Reading an arginine-rich loop on ribosome-binding factor A

An arginine at the tip of a loop is the most distinctive feature of this site. It is long, positively charged and flanked by an aspartate, so it offers a binder both a charge to pair with and a flat surface to lie against. The target is ribosome-binding factor A, a bacterial protein that helps the small ribosomal subunit mature, and the binder is a nanobody. Every structure and every outcome below was computed by a model, with binding judged from its predicted interface; nothing was measured.

Target sequence: MPSYRPESVGKAIQVALSEILHTETRDPGLSEVTITAVTMSRDLRTARVYISVMSGSVAQTEALERLMGAISFLRRALAQRVQLRHVPELVFAWDDSITQGARIEQLLNNLNT

Starting nanobody: QVQLVESGGGLVQAGGSLRLSCAASGIISDIDLLAWYRQDPGKQRALVARIVTPRSIRYDDSVKGRFTISRDNAKNTVHLQMNSLKPEDTAVYYCNAEFFAYNKEYWGQGTQVTVSS

In silico complex, binder last:
């Protein structure tokens, strides 16, 4: 049974979606997509899925459009791999590791004030 | 420190409209999820509406078609347009913000909405 904590559910979804993209899609544009992180709303009904594409591969806009066109397929495949009360809505975002690092650092500094 | 301040509550006759607003301050990054909750005396807070993106919105069934949630990311605000108000909509309404990283959420102080028959 997967954990009910948002962090653990996010990791389970990241693994499952990565496997689905690698093994269950025949779209070459989706095979170039890497899922770098998944974060969850507290009610576990929304998953923000962070993605990247390899340098010199499919344009970012094309990858996002293909992912959005595949949401129903991805949610159905996810439901077969992870035991969840509700299959979350998937919201895709580009991985901006430098901006995320600065955001996390500032949040931690605010907690210490 | 993240702070949420609600406005727009008040007294209105049944069938009327109100627009709730909530402004976030003290934030350094995008808020993942913004929401409105309501609380009746002696009860737990209940979700009224929540928004992540314009394509990811959820409403309580009792308010669908009457209430509209929206957000302005540039101003870090969320709004609840409340139309066709009923006496049953009387409650304290709270703004809620979530940052999915580190599972953090923040609440406003609440604003009273009273709908007279």
């Amino acid at each position: 049974m997967p954990s009910y904590r948002p962090e653990s559910v996010g990791k389970a979804i990241q693994v499952a979606l990565s496997e689905i993209l690698h093994t269950e899609t025949r779209d070459p544009g989706l095979s170039e997509v890497t899922i770098t992180a998944v974060t969850m709303s507290r009610d576990l009904r929304t998953a923000r899925v962070y993605i990247s594409v390899m340098s010199g591969s499919v344009a970012q806009t094309e990858a996002l459009e293909r992912l959005m066109g595949a949401i129903s397929f991805l949610r159905r495949a996810l439901a077969q791999r992870v035991q969840l009360r509700h299959v979350p809505e998937l919201v895709f975002a580009w991985d901006d590791s430098i901006t995320q690092g600065a955001r996390i650092e500032q949040l931690l500094n605010n907690l210490n004030t | 420190q993240v702070q949420l301040v609600e406005s727009g509550g008040g007294l209105v006759q049944a069938g009327g409209s109100l627009r709730l607003s909530c402004a976030a301050s003290g934030i350094i990054s995008d808020i993942d999820l913004l929401a409105w909750y309501r609380q009746d005396p002696g009860k737990q807070r209940a979700l009224v509406a929540r928004i992540v993106t314009p394509r990811s919105i959820r409403y309580d069934d009792s308010v669908k078609g009457r209430f509209t949630i929206s957000r302005d990311n540039a101003k870090n605000t969320v709004h609840l347009q409340m139309n066709s108000l009923k006496p049953e909509d009387t409650a304290v309404y709270y703004c809620n913000a979530e940052f999915f990283a580190y599972n953090k959420e923040y609440w406003g102080q609440g604003t009273q909405v009273t709908v007279s028959s």

Residues are counted sequentially along each chain, so the nanobody numbers are not from an antibody scheme. The arginine is target R42. In the starting model, three residues of the nanobody's CDR3 gather around it: E98, N103 and E105, the last through a salt bridge. Nearby, binder R50 pairs with target D43, and binder D32 pairs with target R48. Binder F100 lies across T39, M40, S41 and R48 of the target. On the strand side, CDR2 reaches target T46, E89 and V91. Each candidate below is compared with the template, meaning the best design so far.

The first candidate is I28K/S56V. In the starting design, I28 in CDR1 has no steady contact with the target, while S56 in CDR2 hydrogen-bonds to target E89. Predicted affinity rises, and both mutations join the template. V56 now rests against E89 and V91, and neighboring T53 also meets V91, although V52 lets go of it. K28 still touches nothing steadily. A likely reason is that a nonpolar side chain suits V91 better than serine does, but the two mutations were made together, so the credit can't be assigned.

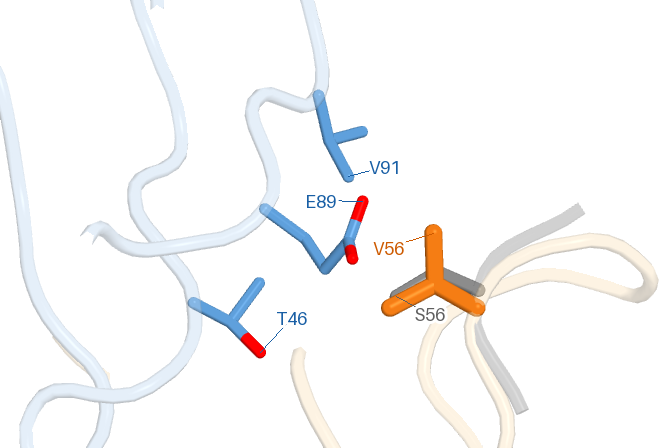
S56V on the nanobody, with the old side chain in gray, the new one in orange and target residues T46, E89 and V91 in blue. In every panel, a dashed line is a polar contact in that particular model; only those that persist from model to model count as bonds in the text.

Next comes K28Y/A101F. K28 has no steady contact, and A101, in the middle of CDR3, only grazes target T39. This candidate is predicted to bind more weakly, so the template stays as it was. Yet both new rings find something to touch: Y28 meets target N110, and F101 meets target I104. The contacts don't explain the loss. They do show that adding aromatic contact isn't automatically a gain.

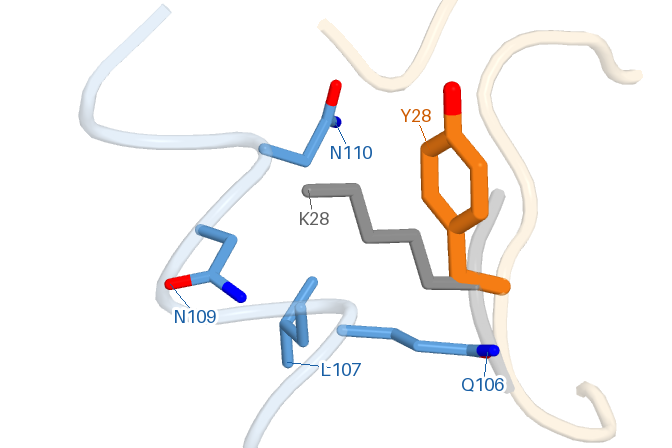
K28Y on the nanobody, shown with target residues Q106, L107, N109 and N110.

V56N is a single mutation at the CDR2 position where valine lies against target E89 and V91. It is expected to reduce affinity, and V56 is kept. Asparagine still touches V91 but loses E89, and T53 loses its own contact with V91. The probable cause is polarity, since an amide is a poorer neighbor for V91 than a hydrocarbon side chain.

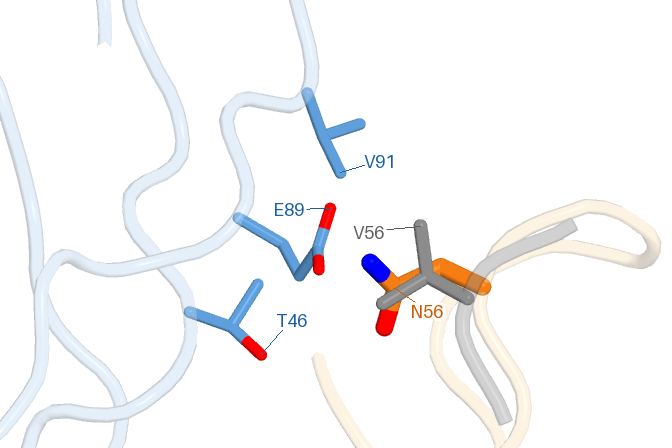
V56N on the nanobody, shown with target residues T46, E89 and V91.

The next candidate, S29Y/A101W, places an aromatic residue in each of two loops. S29 in CDR1 has no steady contact, and A101 still only brushes T39. The pair is expected to be a stronger binder, and both mutations are carried forward. W101 spreads over target A37, T39, Y50, R103 and Q106 and hydrogen-bonds to Y50, while Y29 meets target E105. The whole pose shifts: K28 now reaches target E105, Y102 reaches Q106 and N103 reaches P6, while R55 leaves M68 and N103 gives up a hydrogen bond to R42. Tryptophan's size plausibly helps it cover so many residues, though this candidate alone can't separate its effect from that of Y29.

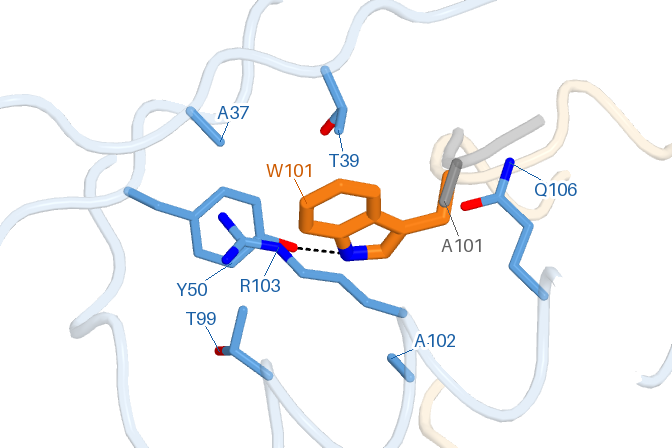
A101W on the nanobody, shown with target residues A37, T39, Y50, T99, A102, R103 and Q106.

T53W/R58W puts two tryptophans into CDR2. T53 touches target V91. R58 lies against target R45 despite their like charges, a pairing that looks ripe for improvement. Predicted affinity falls, and neither mutation is kept. W53 no longer meets V91 and instead makes a hydrogen bond to R48 through its backbone, while W58 has no steady contact at all. N103 does regain a hydrogen bond to R42. The likely trouble is that neither bulky ring replaces the side-chain contact it displaced.

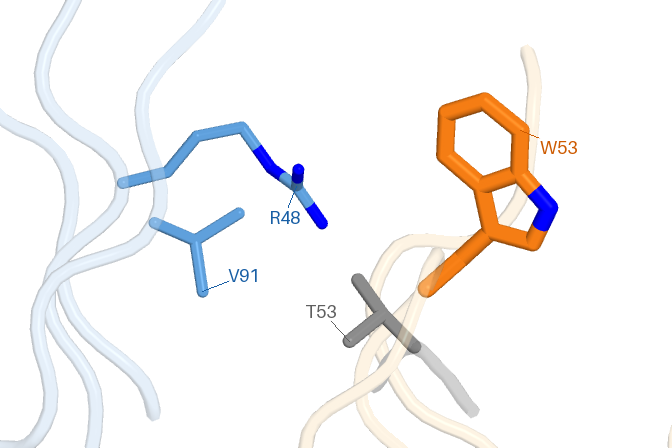
T53W on the nanobody, shown with target residues R48 and V91.

Y29D/E105L changes one residue in CDR1 and one in CDR3. Y29 lies against target E105, and binder E105 both touches target R42 and forms a salt bridge with it. The candidate is predicted to bind more weakly, and the template holds. D29 comes only marginally near target R103, K28 loses its contact with target E105, and L105 still touches R42 but has no charge to offer it. Losing that salt bridge may well be part of the cost, though the change at position 29 could share the blame.

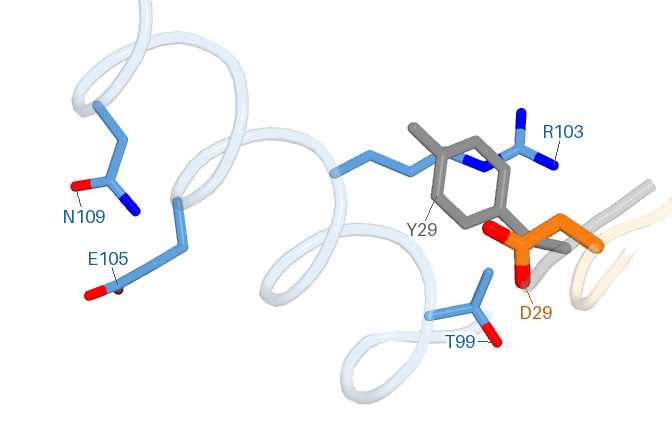
Y29D on the nanobody, shown with target residues T99, R103, E105 and N109.

F100A trims a CDR3 side chain that, in the template, covers target T39, M40, S41, T46 and R48. This is expected to hurt badly, and F100 stays. The model no longer finds a docking arrangement it trusts, so there are no new contacts to read. Since this is the only mutation, the inference is fairly direct: alanine is too small to cover what the phenylalanine ring covered.

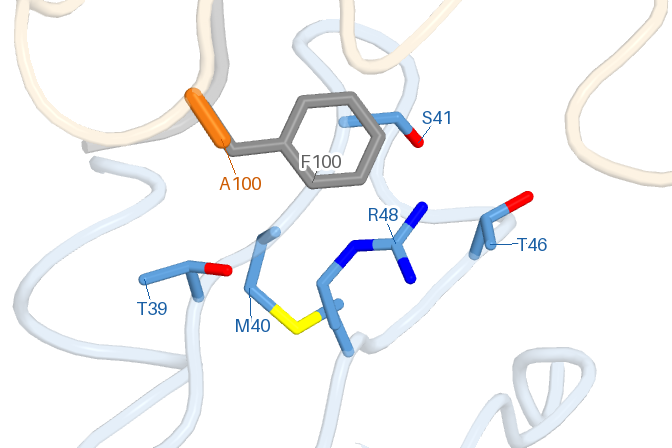
F100A laid onto the template's pose, shown with target residues T39, M40, S41, T46 and R48.

R50K/E98D keeps the charge at both positions while changing the side chains. R50 forms a salt bridge with target D43 and hydrogen-bonds to T46; E98 lies against R42 and hydrogen-bonds to its backbone. Predicted affinity drops steeply, and both original residues remain. Again the model gives no dependable pose. Charge alone is apparently not enough here, and the size and shape of the side chains probably matter too, but which of the two swaps does the harm is unknown.

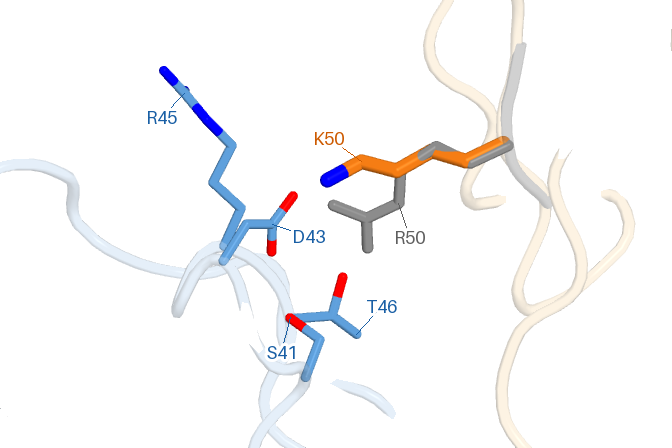
R50K laid onto the template's pose, shown with target residues S41, D43, R45 and T46.

K28F/R58K again tests CDR1 and CDR2 together. K28 now lies against target E105, and R58 still sits beside R45. The candidate is expected to be a far weaker binder, so both positions revert. No reliable placement emerges. One possible factor is that phenylalanine takes a positive charge away from the acidic E105, but R58K could be just as responsible.

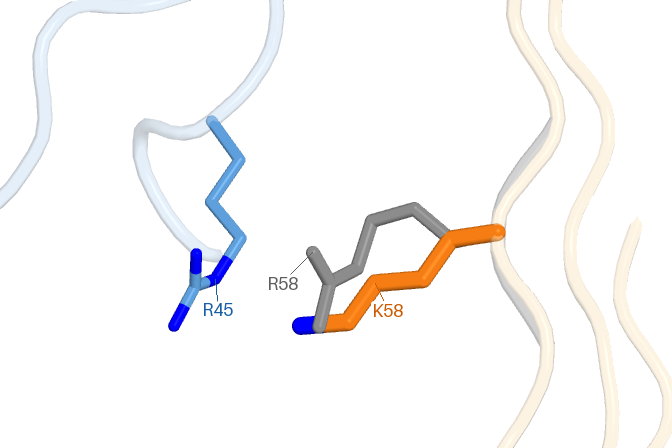
R58K laid onto the template's pose, shown with target residue R45.

V56N returns, this time on the template that carries Y29 and W101. V56 still touches target E89 and V91. The mutation is predicted to weaken binding severely, a larger loss than on the earlier template, and valine is retained. Before, the model still placed the nanobody; now it can't do so with confidence. The polarity argument fits both results, but why the penalty grows isn't clear from the contacts.

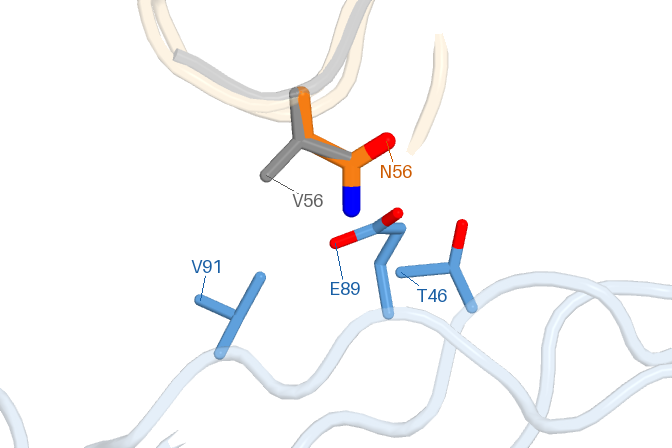
V56N laid onto the template's pose, shown with target residues T46, E89 and V91.

F100V/W101N alters the two neighboring aromatics of CDR3. F100 covers T39, M40, S41, T46 and R48 on the target; W101 covers A37, T39, Y50, R103 and Q106, with a hydrogen bond to Y50. Predicted affinity collapses, and both aromatics stay. The docking is no longer trustworthy. Two large rings have been exchanged for much smaller side chains, which is a reasonable explanation, although the pair doesn't show how the damage is divided.

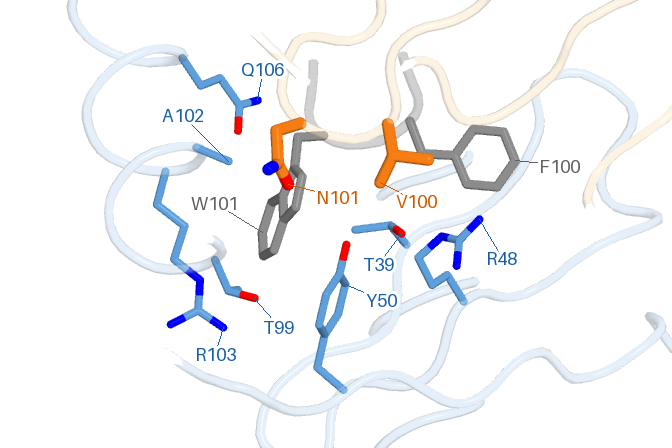
F100V/W101N laid onto the template's pose, shown with target residues T39, R48, Y50, T99, A102, R103 and Q106.

D32S is a single mutation in CDR1, where the aspartate forms a salt bridge with target R48. It is expected to reduce affinity greatly, and D32 is kept. No confident arrangement survives. Serine is polar but uncharged, so it can't replace the salt bridge, and that loss is the likeliest cause.

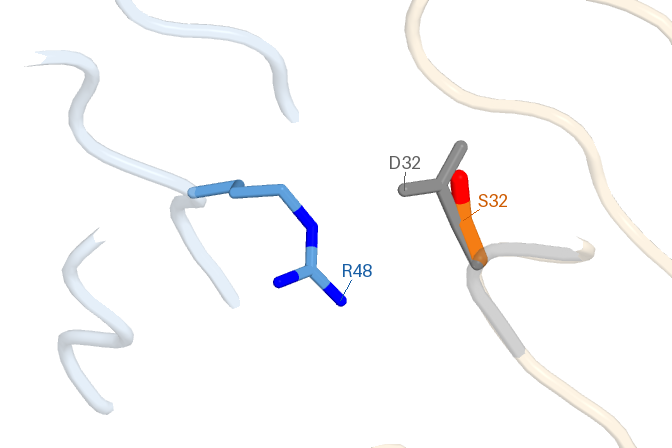
D32S laid onto the template's pose, shown with target residue R48.

R58N/F100K removes a positive charge at one position and adds one at another. R58 sits beside like-charged R45, and F100 covers its usual group of target residues, R48 among them. The candidate is predicted to bind much more weakly, and the template is unchanged. The model offers no firm pose. Lysine brings a charge close to the positive R48 where there had been a neutral ring, which probably hurts; what R58N contributes can't be told.

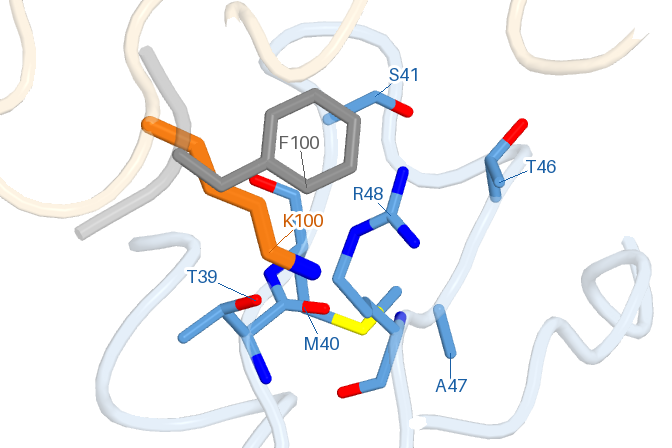
F100K laid onto the template's pose, shown with target residues T39, M40, S41, T46, A47 and R48.

K104R exchanges one positive residue for another near the end of CDR3, where K104 hydrogen-bonds to target T113. Predicted affinity rises, and R104 enters the template. The arginine touches target Q106 and N110 and hydrogen-bonds to N110 in place of T113. Elsewhere, E98 gains contact with S41, and N103 with R42. The larger, still polar side chain seems better able to engage these two amide residues.

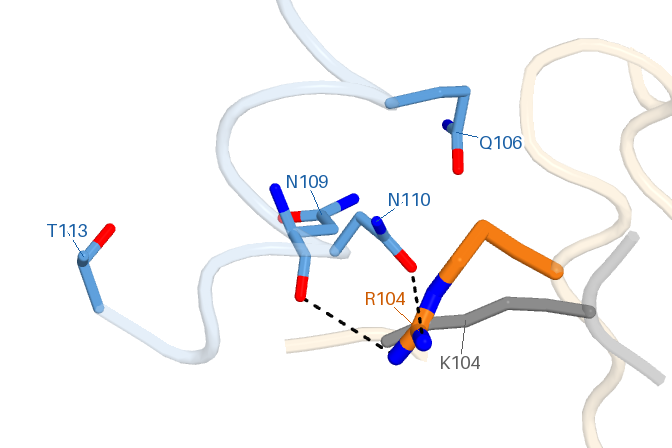
K104R on the nanobody, shown with target residues Q106, N109, N110 and T113.

E105K reverses the charge at the binder residue that pairs with target R42. It is expected to hurt severely, and the glutamate stays. No credible pose is left to examine. The simplest reading is repulsion, with a lysine now facing an arginine where opposite charges used to meet.

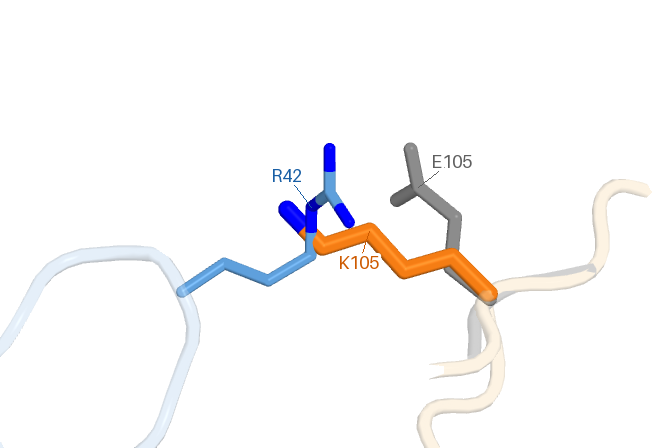
E105K laid onto the template's pose, shown with target residue R42.

G26L/F100S joins a CDR1 position that has no steady contact to the F100 position, with its broad coverage of T39, M40, S41, T46 and R48. Predicted affinity falls dramatically, and neither mutation is adopted. The model can't place this candidate reliably either. Serine is small and polar, a poor stand-in for an aromatic ring, though G26L may add to the harm.

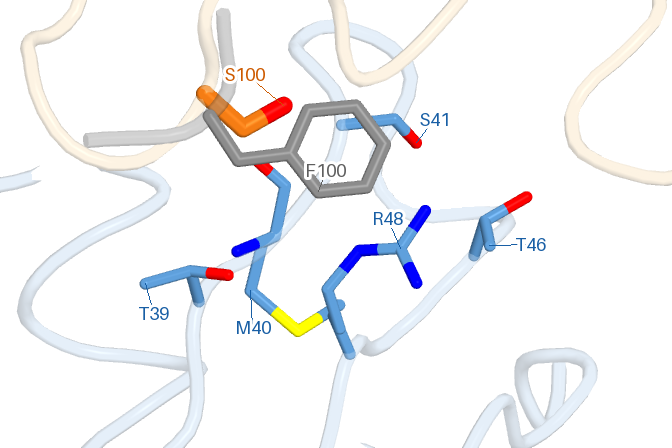
F100S laid onto the template's pose, shown with target residues T39, M40, S41, T46 and R48.

G26D/F99N returns to G26 and adds F99, which lies against target Q106. This pair is predicted to bind more weakly, so the template stands. N99 loses Q106, D26 touches nothing steadily, and Y29 loses contact with I98, G101 and A102 on the target. N103 gains a hydrogen bond to R42, evidently too little to compensate. The smaller, nonaromatic side chain at 99 may explain part of the loss, but the two mutations aren't separated.

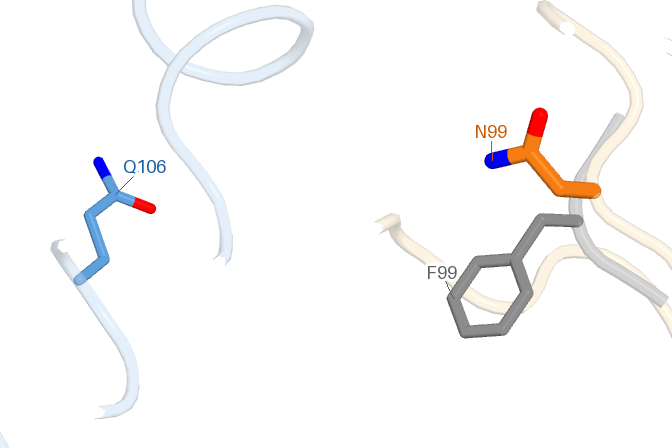
F99N on the nanobody, shown with target residue Q106.

W101A tests the tryptophan by itself. W101 touches target T39, Y50, R103 and Q106 and hydrogen-bonds to Y50. Its removal is expected to make a far weaker binder, and W101 is retained. A101 barely reaches L107, and the pose shifts. G26 now hydrogen-bonds to Q106 through its backbone, Y29 meets R103 and D32 forms a salt bridge with R103, while Y29 loses I98, G101 and target E105. The new contacts don't make up for the lost one, which suggests that the tryptophan's large surface is central to this pose.

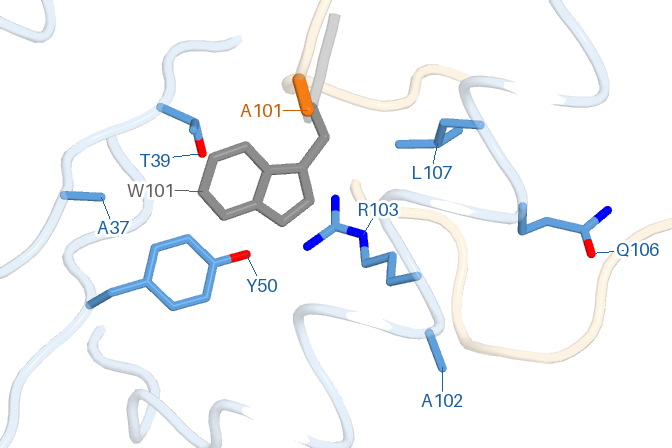
W101A on the nanobody, shown with target residues A37, T39, Y50, A102, R103, Q106 and L107.

The overall best is therefore the candidate that introduced K104R. It differs from the starting design by I28K, S29Y, S56V, A101W and K104R, and is predicted to bind far more tightly.

Final nanobody: QVQLVESGGGLVQAGGSLRLSCAASGIKYDIDLLAWYRQDPGKQRALVARIVTPRVIRYDDSVKGRFTISRDNAKNTVHLQMNSLKPEDTAVYYCNAEFFWYNREYWGQGTQVTVSS

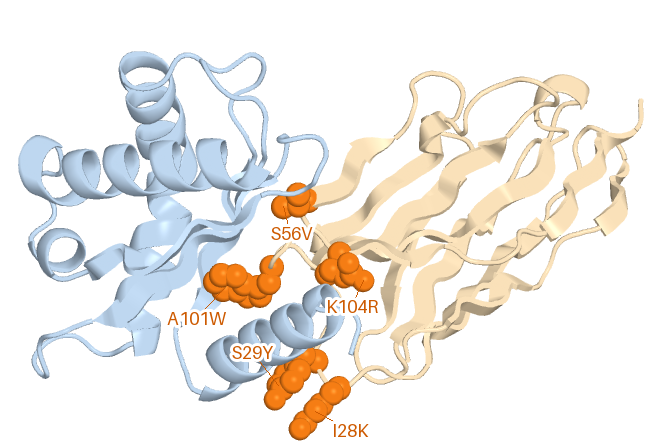
The whole final complex, with the target in pale blue, the nanobody in pale orange and the side chains that differ from the start as orange spheres.

What does this target want from a binder? The predictions favor acids facing its arginines: D32 for R48 and E105 for R42. Losing the charge at 32, or reversing it at 105, is costly even as a single change. They also favor large aromatics at the center of CDR3. F100 tolerated none of the smaller or charged replacements tried, and W101 proved important when tested alone, though no other aromatic was tried at 100. Position 56 calls for a nonpolar side chain beside V91, since asparagine failed there twice, and position 104 favors arginine over lysine near Q106 and N110.

Other lessons are softer because the mutations came in pairs. R50 and E98 look worth keeping exactly as they are, as does R58, despite its awkward place beside R45. K28 and Y29 appear useful near target E105, and F99 near Q106, but none of these was isolated. The things to avoid are positive charge facing R42, small side chains at 100 and 101, and the assumption that any added ring or contact will bring predicted affinity with it.